# Mutating a minibinder against a putative methyltransferase

Our target, a putative SAM-dependent methyltransferase from Actinomycetota, had this sequence: MIDGDAHVRTNRARWNEISDDYQRLNAPQIRRQAFTGDISWGLWAIPESSLGVLGEVAGRDVLEMGCGGGQWSTALVRRGARAVGLDLSERQLLHSRKLAADTGLTFPLVQASAESVPFADESFDIVFADHGAFCFADPLRAMPEAARVLRPGGLLAFSHVSPIYEITVRPGRDTPGTRLTRDYFALRLLPEADGLVSANLPYGAWIRLFRDCGLVIEDLLEPRPPAPAHDDRGGQQVYDVEAAGGSTRERATQPEQPERGDEAWARRWPSECIWRLRKPAR

Our starting design, a 91-residue minibinder, had this one: MSEDDEVTLTITLNDLDGDEWYYDLVFDKSDKKEISEKLEKAFAEIREEIIEKFKDKSKEELKKFLKQLEEFMKFLLRILKSGGFSDFFKK

This is the structural model for those sequences.
């Protein structure tokens, strides 16, 4: 019997298991974003001020799908948004409550699957995820839910690991190489070495899915690592999930360091996507 | 209620002294009447506790906070499609 929810149970259990270590390892980055309100996207921590993905958030109703420890939504509340955080993992939401206590910035937290979102149609001006729910939820179920809860004229924006990165992941290492290692047409729900089930699609399937949900594609951004850092440029904030079973690495703020292989790779091939999608006005 | 239909909503707010309050509400996502009833009950209890704790505060400060609390409840009722709050005020 095929169990259409097995990946949800697997990911919920696994994220609950790794959550404390993930939050401890990434606490400096998470707390900096929450306390300063500085918002950055993806693996290379590219500032929102540089990318303009969300734009103005003040006075907007915003849903974060896969909010984790809550640093994004906390920063958005600091900037005047009315945020709601959704996450599958109870343990991640516990960390979000702790961050809210530390910052004094609160917003509702909902434990639920992004594949069956417990919100009314047309409730939010912005629905977004930064390597959140769309990395782990079945996109064929989660995308219709995101579009449904988005108001007409609303923005849906999300980042995820690129399909190019996904098909070049070296077996057992969760880092990319120069060989094709996966079937490009079979990315939808893949068990990974870290015990999570990842979600992705070919680019064409993503585009068809957006159109089938009535969404207009405004942009696809493919960020690259900034030039190699040295002392006068400061550090780059990147979530490090390797100790917790992920593939993201924290970049040191050292003078004239050798470029790491994953950074060198990402300058030549896209490691992640950021989509900007618009639900048409009525 | 099966685990697949169970939703946990955590409401977190800070009171007039900055102390954190939180409430966990567990409901069946398919039962919109239950959602509305649980939210209305929780907010009524929060309201009563706020009034009692801060009865010695400025009446204006307390009124402003209680209005903010009501607007927060209205928001939650709307996004959960409970129909309770908006229907309630139409009567």
């Amino acid at each position: 019997m095929i169990d259409g929810d097995a990946h949800v149970r697997t990911n919920r259990a696994r994220w609950n298991e790794i959550s404390d270590d993930y939050q401890r390892l990434n606490a400096p980055q998470i707390r900096r974003q929450a306390f300063t309100g500085d918002i950055s996207w993806g693996l290379w921590a590219i500032p929102e001020s540089s990318l303009g993905v969300l734009g103005e958030v003040a006075g907007r109703d915003v849903l974060e799908m896969g909010c984790g420890g809550g640093q994004w939504s906390t920063a958005l509340v600091r900037r005047g948004a009315r945020a709601v955080g959704l996450d599958l993992s109870e343990r991640q939401l516990l960390h979000s409550r702790k961050l809210a206590a530390d910052t004094g910035l609160t917003f509702p937290l909902v434990q639920a699957s992004a594949e069956s979102v417990p919100f009314a149609d047309e409730s939010f001006d912005i629905v977004f995820a930064d390597h959140g729910a769309f990395c782990f939820a079945d996109p064929l179920r989660a995308m219709p839910e995101a579009a449904r809860v988005l108001r007409p004229g609303g923005l849906l924006a999300f980042s995820h690991v690129s399909p190019i990165y996904e098909i070049t992941v070296r077996p057992g290492r969760d880092t990319p190489g120069t060989r094709l290692t996966r079937d490009y047409f079979a990315l939808r729900l893949l068990p990974e070495a870290d015990g999570l089930v990842s979600a992705n699609l070919p680019y064409g399937a993503w585009i068809r899915l957006f159109r089938d949900c009535g969404l207009v594609i405004e942009d696809l951004l493919e960020p690259r690592p900034p030039a190699p850092a040295h002392d006068d440029r400061g550090g780059q904030q990147v979530y490090d999930v390797e100790a917790a079973g992920g593939s993201t690495r924290e970049r040191a703020t050292q003078p004239e360091q050798p470029e790491r292989g994953d950074e060198a790779w990402a300058r030549r091939w896209p490691s992640e996507c950021i989509w900007r999608l618009r639900k048409p006005a009525r | 209620m099966s685990e697949d239909d169970e939703v946990t909503l955590t409401i977190t707010l800070n009171d007039l002294d900055g102390d954190e309050w939180y409430y966990d509400l567990v409901f069946d996502k398919s039962d919109k009447k239950e959602i509305s009833e649980k939210l209305e009950k929780a907010f009524a209890e929060i309201r009563e506790e706020i009034i009692e704790k801060f009865k010695d505060k400025s009446k204006e400060e307390l009124k402003k906070f209680l209005k903010q609390l009501e607007e927060f409840m209205k928001f939650l009722l709307r996004i959960l499609k409970s129909g309770g709050f908006s229907d309630f005020f139409k009567k």

The site had two neighbouring parts. The binder's first strand paired with the target's strand at Leu109 and Gln111, while its second helix lay across the target's Val84, Pro108, Phe119 and Phe124.

All structures and binding effects here were computed, not measured, and may be mistaken. Each trial mutated the working design, meaning the best so far. Throughout, mutated residues are the binder's, and the partners they touch are the target's.

## Trial 1: L80Y/K81V

We began at the end of the second helix, where Leu80 packed on Phe119 and the following loop's Lys81 on Ala120. Taken together, L80Y/K81V appeared to disfavor predicted binding. Tyrosine added contact with Pro118, while valine only grazed Ala120. Either could have been responsible.

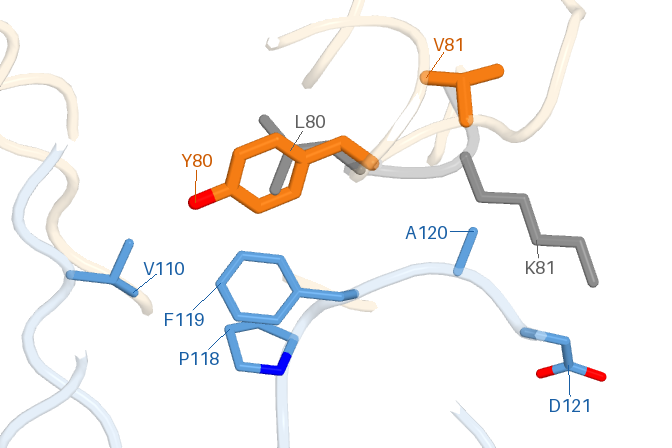
L80Y/K81V near the target's Pro118, Phe119 and Ala120, with old side chains gray, new ones orange and target residues blue. These views use one predicted model apiece and draw its polar contacts as dashes; the description keeps to bonds found in a majority of the models.

## Trial 2: L9A/K81E

Leu9, in the first strand, brushed Pro108, Leu109 and Val110, and Lys81 rested on Ala120. With L9A/K81E, predicted binding fell sharply. Alanine lost Pro108, glutamate hardly reached Ala120, and the binder's Thr12 stopped packing on Thr106. Shrinking Leu9 may have removed support for the strand.

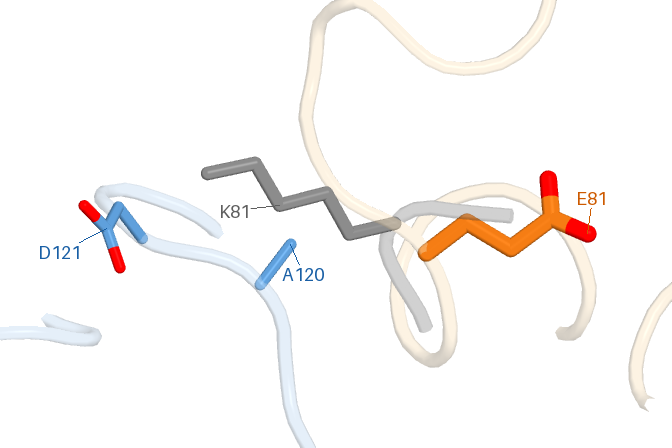
K81E beside the target's Ala120 and Asp121.

## Trial 3: T12H/K29V

The first strand's Thr12 packed against Thr106 and made a backbone hydrogen bond to it, while Lys29, in a loop, hydrogen-bonded to Ser116. The T12H/K29V variant, modelled with the target, seemed a weaker binder. Histidine kept those contacts and added Ala100. Valine packed on Pro118, but its side chain cannot hydrogen-bond, which was one possible cost.

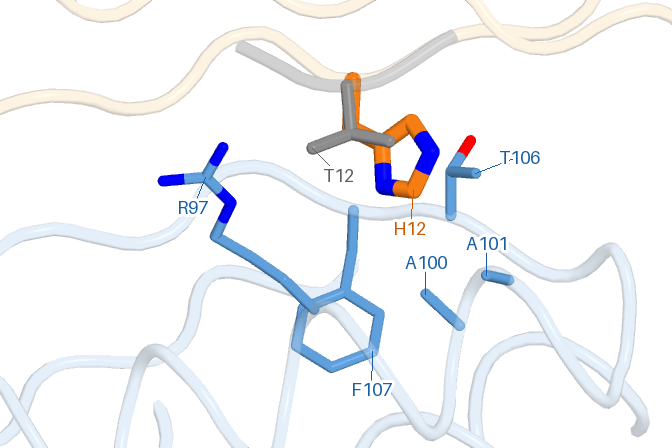
T12H near the target's Ala100 and Thr106.

## Trial 4: D4Q/F75D

Asp4, in the opening loop, sat near the like-charged Asp5, and the second helix's Phe75 lay on Asp61, Arg82 and Val84. As a variant of the working design, D4Q/F75D was predicted to be far weaker. No reliable complex emerged. Replacing an aromatic ring with an acid beside the target's Asp61 was the likelier culprit.

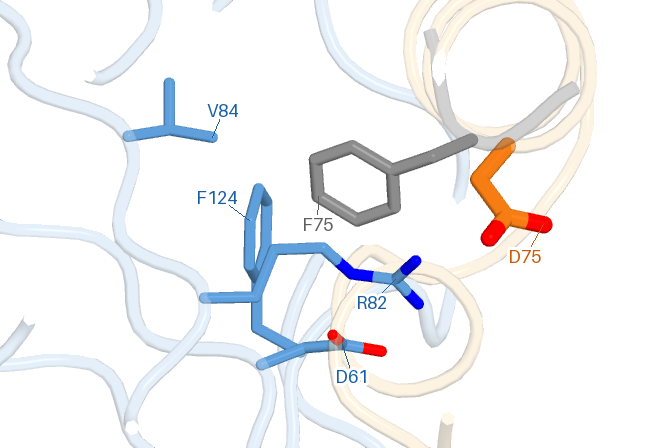
F75D, overlaid on the earlier design's pose, by the target's Asp61, Arg82 and Val84.

## Trial 5: T8Q/N14T

In the first strand, Thr8 paired backbones with Gln111, and Asn14 skimmed Gly104 and Thr106. The T8Q/N14T variant's engagement with the target was predicted to fade. Glutamine kept the pairing and added packing on Gln111, while threonine still just skimmed the loop. These contacts did not explain the decline.

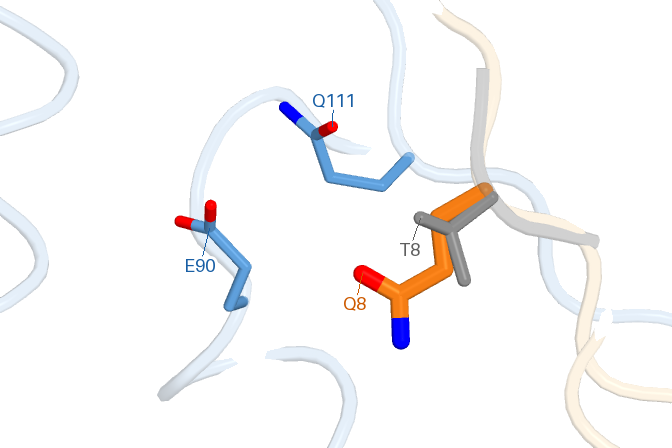
T8Q near the target's Glu90 and Gln111.

## Trial 6: K29Q/I79D

Lys29 hydrogen-bonded to Ser116. Ile79, in the second helix, nestled against Phe119, Ser123 and Phe124, its backbone bonded to Ala120. Together, K29Q/I79D appeared to strongly disfavor modelled binding. The binder's placement became uncertain, plausibly because burying a charge against two phenylalanines is costly.

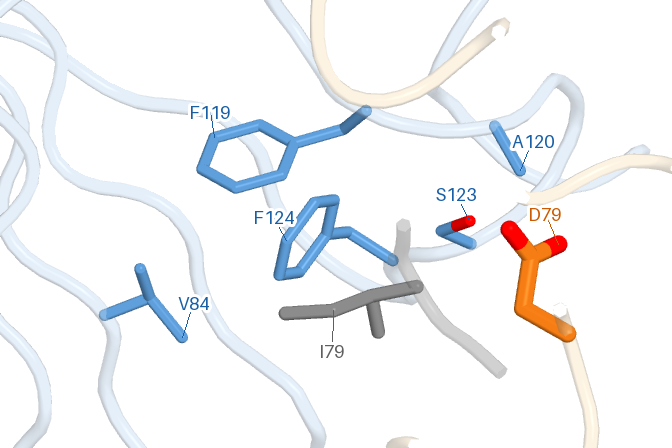
I79D, overlaid on the earlier design's pose, by the target's Phe119, Ser123 and Phe124.

## Trial 7: L80M

Leu80 packed on Phe119. With L80M, predicted binding went up, and this became the working design. Methionine touched both Pro118 and Phe119. Tyrosine had done so too, in a losing pair, so the advantage may have lain in how a flexible, unbranched chain fitted there.

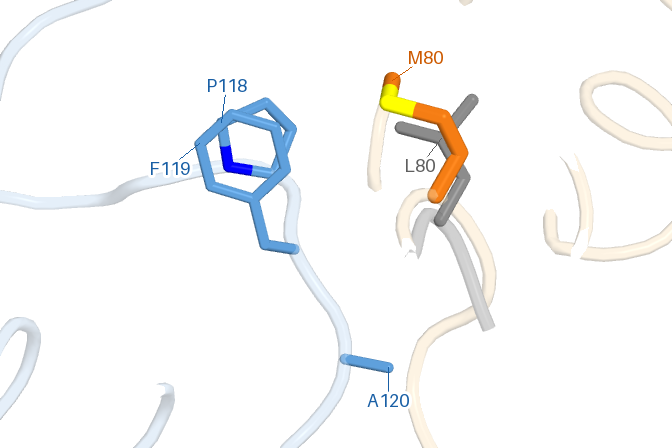
L80M beside the target's Pro118 and Phe119.

## Trial 8: T12L/L13A

Thr12 packed and hydrogen-bonded at Thr106, which its strand neighbour Leu13 only brushed. Modelled in complex, T12L/L13A seemed a weaker binder. The new Leu12 added Arg97 and Ala13 still brushed Thr106, but the binder's Met80 lost Pro118. Perhaps the altered strand shifted the whole binder.

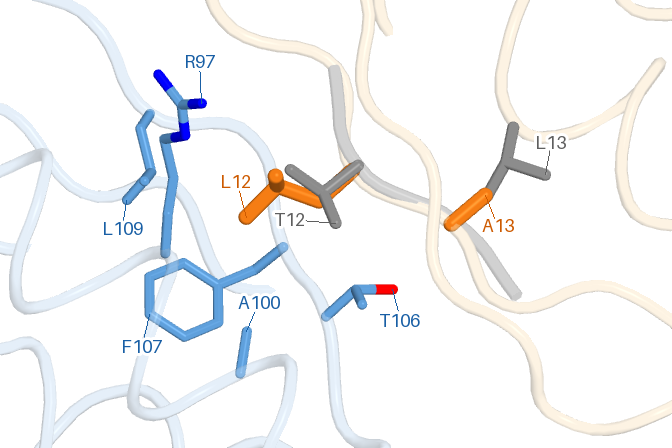
T12L/L13A near the target's Arg97 and Thr106.

## Trial 9: R78Y/I79L

Arg78, in the second helix, lay near the positive Arg82 and Arg151, and Ile79 packed on Phe119, Ser123 and Phe124. Against the working design, R78Y/I79L was predicted to bind much more weakly. It had no dependable pose. Leucine is as hydrophobic as isoleucine, so shape may have mattered, though tyrosine could also have been at fault.

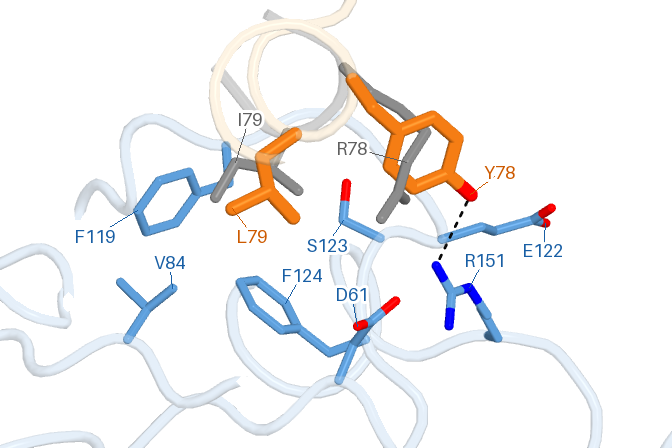
R78Y/I79L near the target's Asp61, Phe119, Phe124 and Arg151.

## Trial 10: D4L/F72L

Asp4 faced the negative Asp5, and Phe72, in the second helix, packed on Pro108. Engagement was predicted to intensify with D4L/F72L, and we carried both forward. Leu4 packed on Asp5 and Val8, whereas Leu72 scarcely met Pro108. Trading repulsion for packing was a plausible reason, although neither mutation was tested alone.

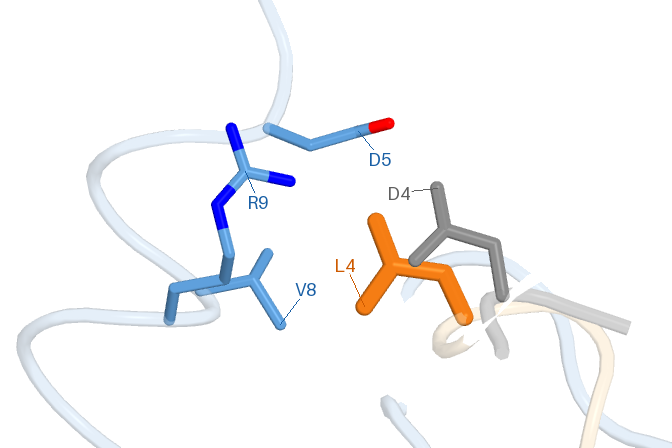
D4L beside the target's Asp5, Val8 and Arg9.

## Trial 11: L4M/F75M

Leu4 now rested on Asp5 and Val8, and Phe75 on Asp61, Arg82 and Val84. Taken together, L4M/F75M appeared to disfavor predicted binding. Met4 exchanged Val8 for Ser113, and Met75 kept Arg82 but exchanged its other partners for Pro108. Both gave up a valine, which may have cost hydrophobic packing.

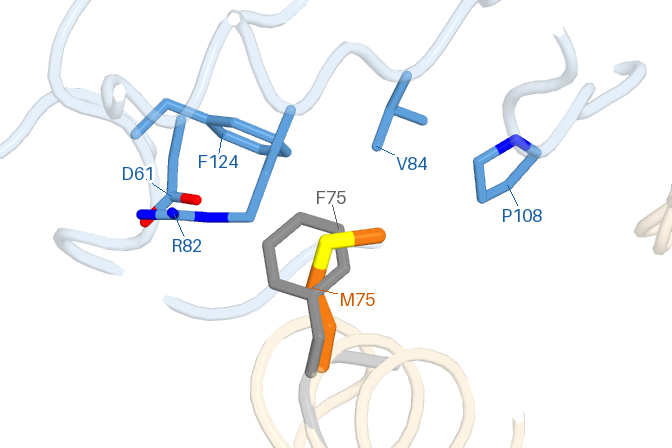
F75M near the target's Arg82, Val84 and Pro108.

## Trial 12: L9Y/E20L

Leu9 lightly touched Pro108 through Val110, and Glu20, in the second strand, packed on Ala101. With L9Y/E20L, predicted binding went down. Leucine added Ala100. Tyrosine packed on Val110, Pro118 and Phe119 and hydrogen-bonded to the Pro118 backbone, but the binder's Met80 lost both partners. The ring seemingly displaced a useful contact.

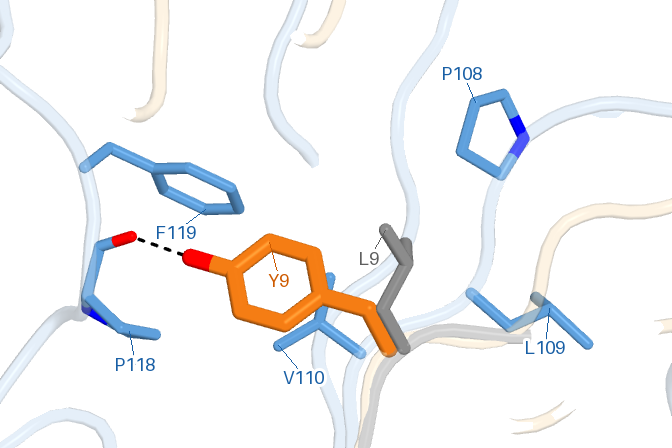
L9Y near the target's Val110, Pro118 and Phe119.

## Trial 13: Y22E

The second strand's Tyr22 packed on Arg97. The modelled Y22E variant seemed about the same as a binder, so we kept tyrosine. Glutamate formed a salt bridge with Arg97, as did the binder's Asp24. Charge pairing may simply have offset the lost ring packing.

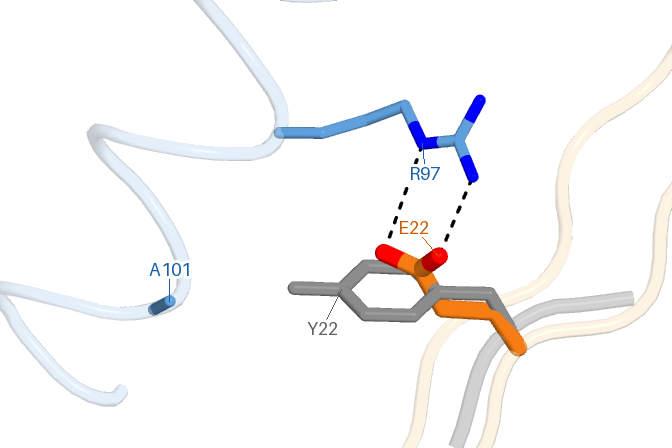
Y22E beside the target's Arg97 and Ala101.

## Trial 14: R78E

Arg78 sat close to two like charges, Arg82 and Arg151. Compared with the working design, R78E was predicted to be about equally effective, and arginine stayed. Glutamate removed the repulsion but merely grazed Ala120, suggesting that charge here mattered little on balance.

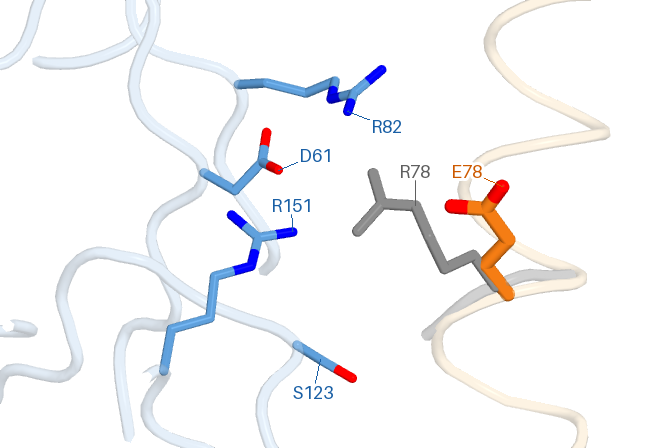
R78E near the target's Asp61, Arg82 and Arg151.

## Trial 15: F75I

Phe75 spanned Asp61, Arg82 and Val84. With F75I, engagement was predicted to fade drastically. Isoleucine retained only a faint touch on Arg82, and the binder's Met80 lost Pro118. This single mutation suggested that hydrophobicity was insufficient without the ring's breadth and reach.

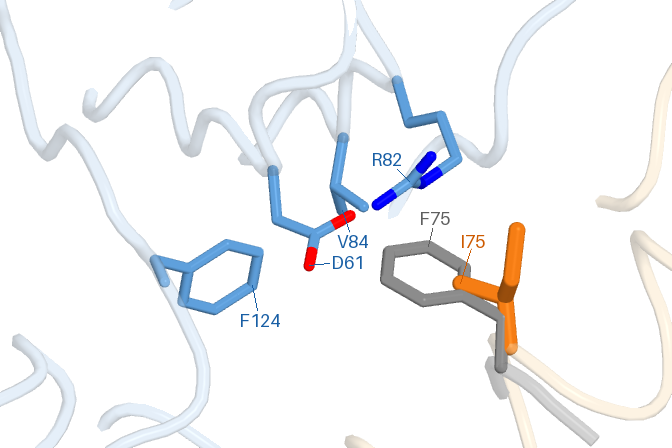
F75I by the target's Asp61, Arg82 and Val84.

## Trial 16: E20Q/K81G

Glu20 packed on Ala101, while Lys81 by now hardly touched Ala120. Together, E20Q/K81G appeared to favor predicted binding, and we kept both. Glutamine hydrogen-bonded to the backbones of Ala100 and Ala101, packing on both and on Thr106. Glycine made no lasting contact. An amide can donate hydrogen bonds to backbone carbonyls, as a carboxylate cannot, but glycine's flexibility may also have helped.

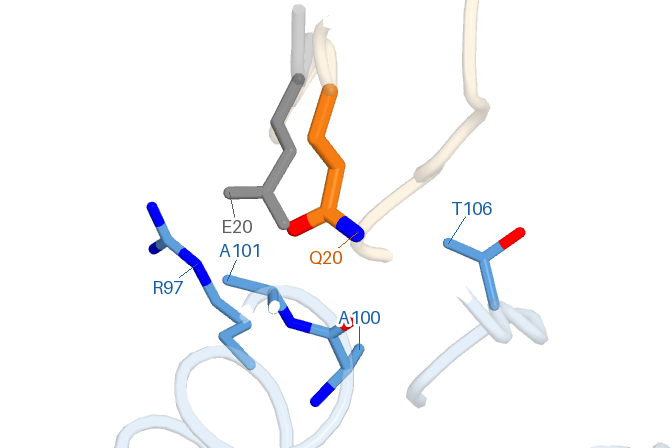
E20Q beside the target's Ala100, Ala101 and Thr106.

## The resulting design

The best design carried D4L/E20Q/F72L/L80M/K81G and was predicted to bind far better than the start, with a confidently modelled interface.

Its sequence was: MSELDEVTLTITLNDLDGDQWYYDLVFDKSDKKEISEKLEKAFAEIREEIIEKFKDKSKEELKKFLKQLEELMKFLLRIMGSGGFSDFFKK

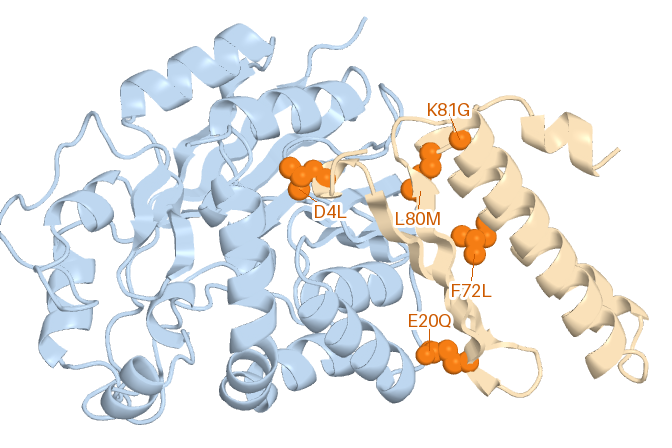
The whole final complex, with the target pale blue, the binder pale orange and side chains that differ from the start as orange spheres.

## What this target wants

The predictions favored a hydrophobic helix face with particular shapes: the binder's Phe75 across the target's Asp61, Arg82 and Val84, Ile79 against Phe119 and Phe124, and flexible Met80 on Pro118 and Phe119. Beside it, the binder's Thr8 and Thr10 paired backbones with the target's Gln111 and Leu109, and Thr12 rested on Thr106.

At the edges, they favored leucine at binder position 4, near the target's Val8, and an amide at 20, near Ala100 and Ala101, though each arrived with a second mutation. Binder positions 22 and 78 tolerated glutamate without a predicted gain.

The predictions argued against removing the ring at 75 and, on evidence from paired mutations only, against replacing Ile79, resizing Leu9 or enlarging Thr12. Added contacts alone were a poor guide, since several variants gained them and still fared worse.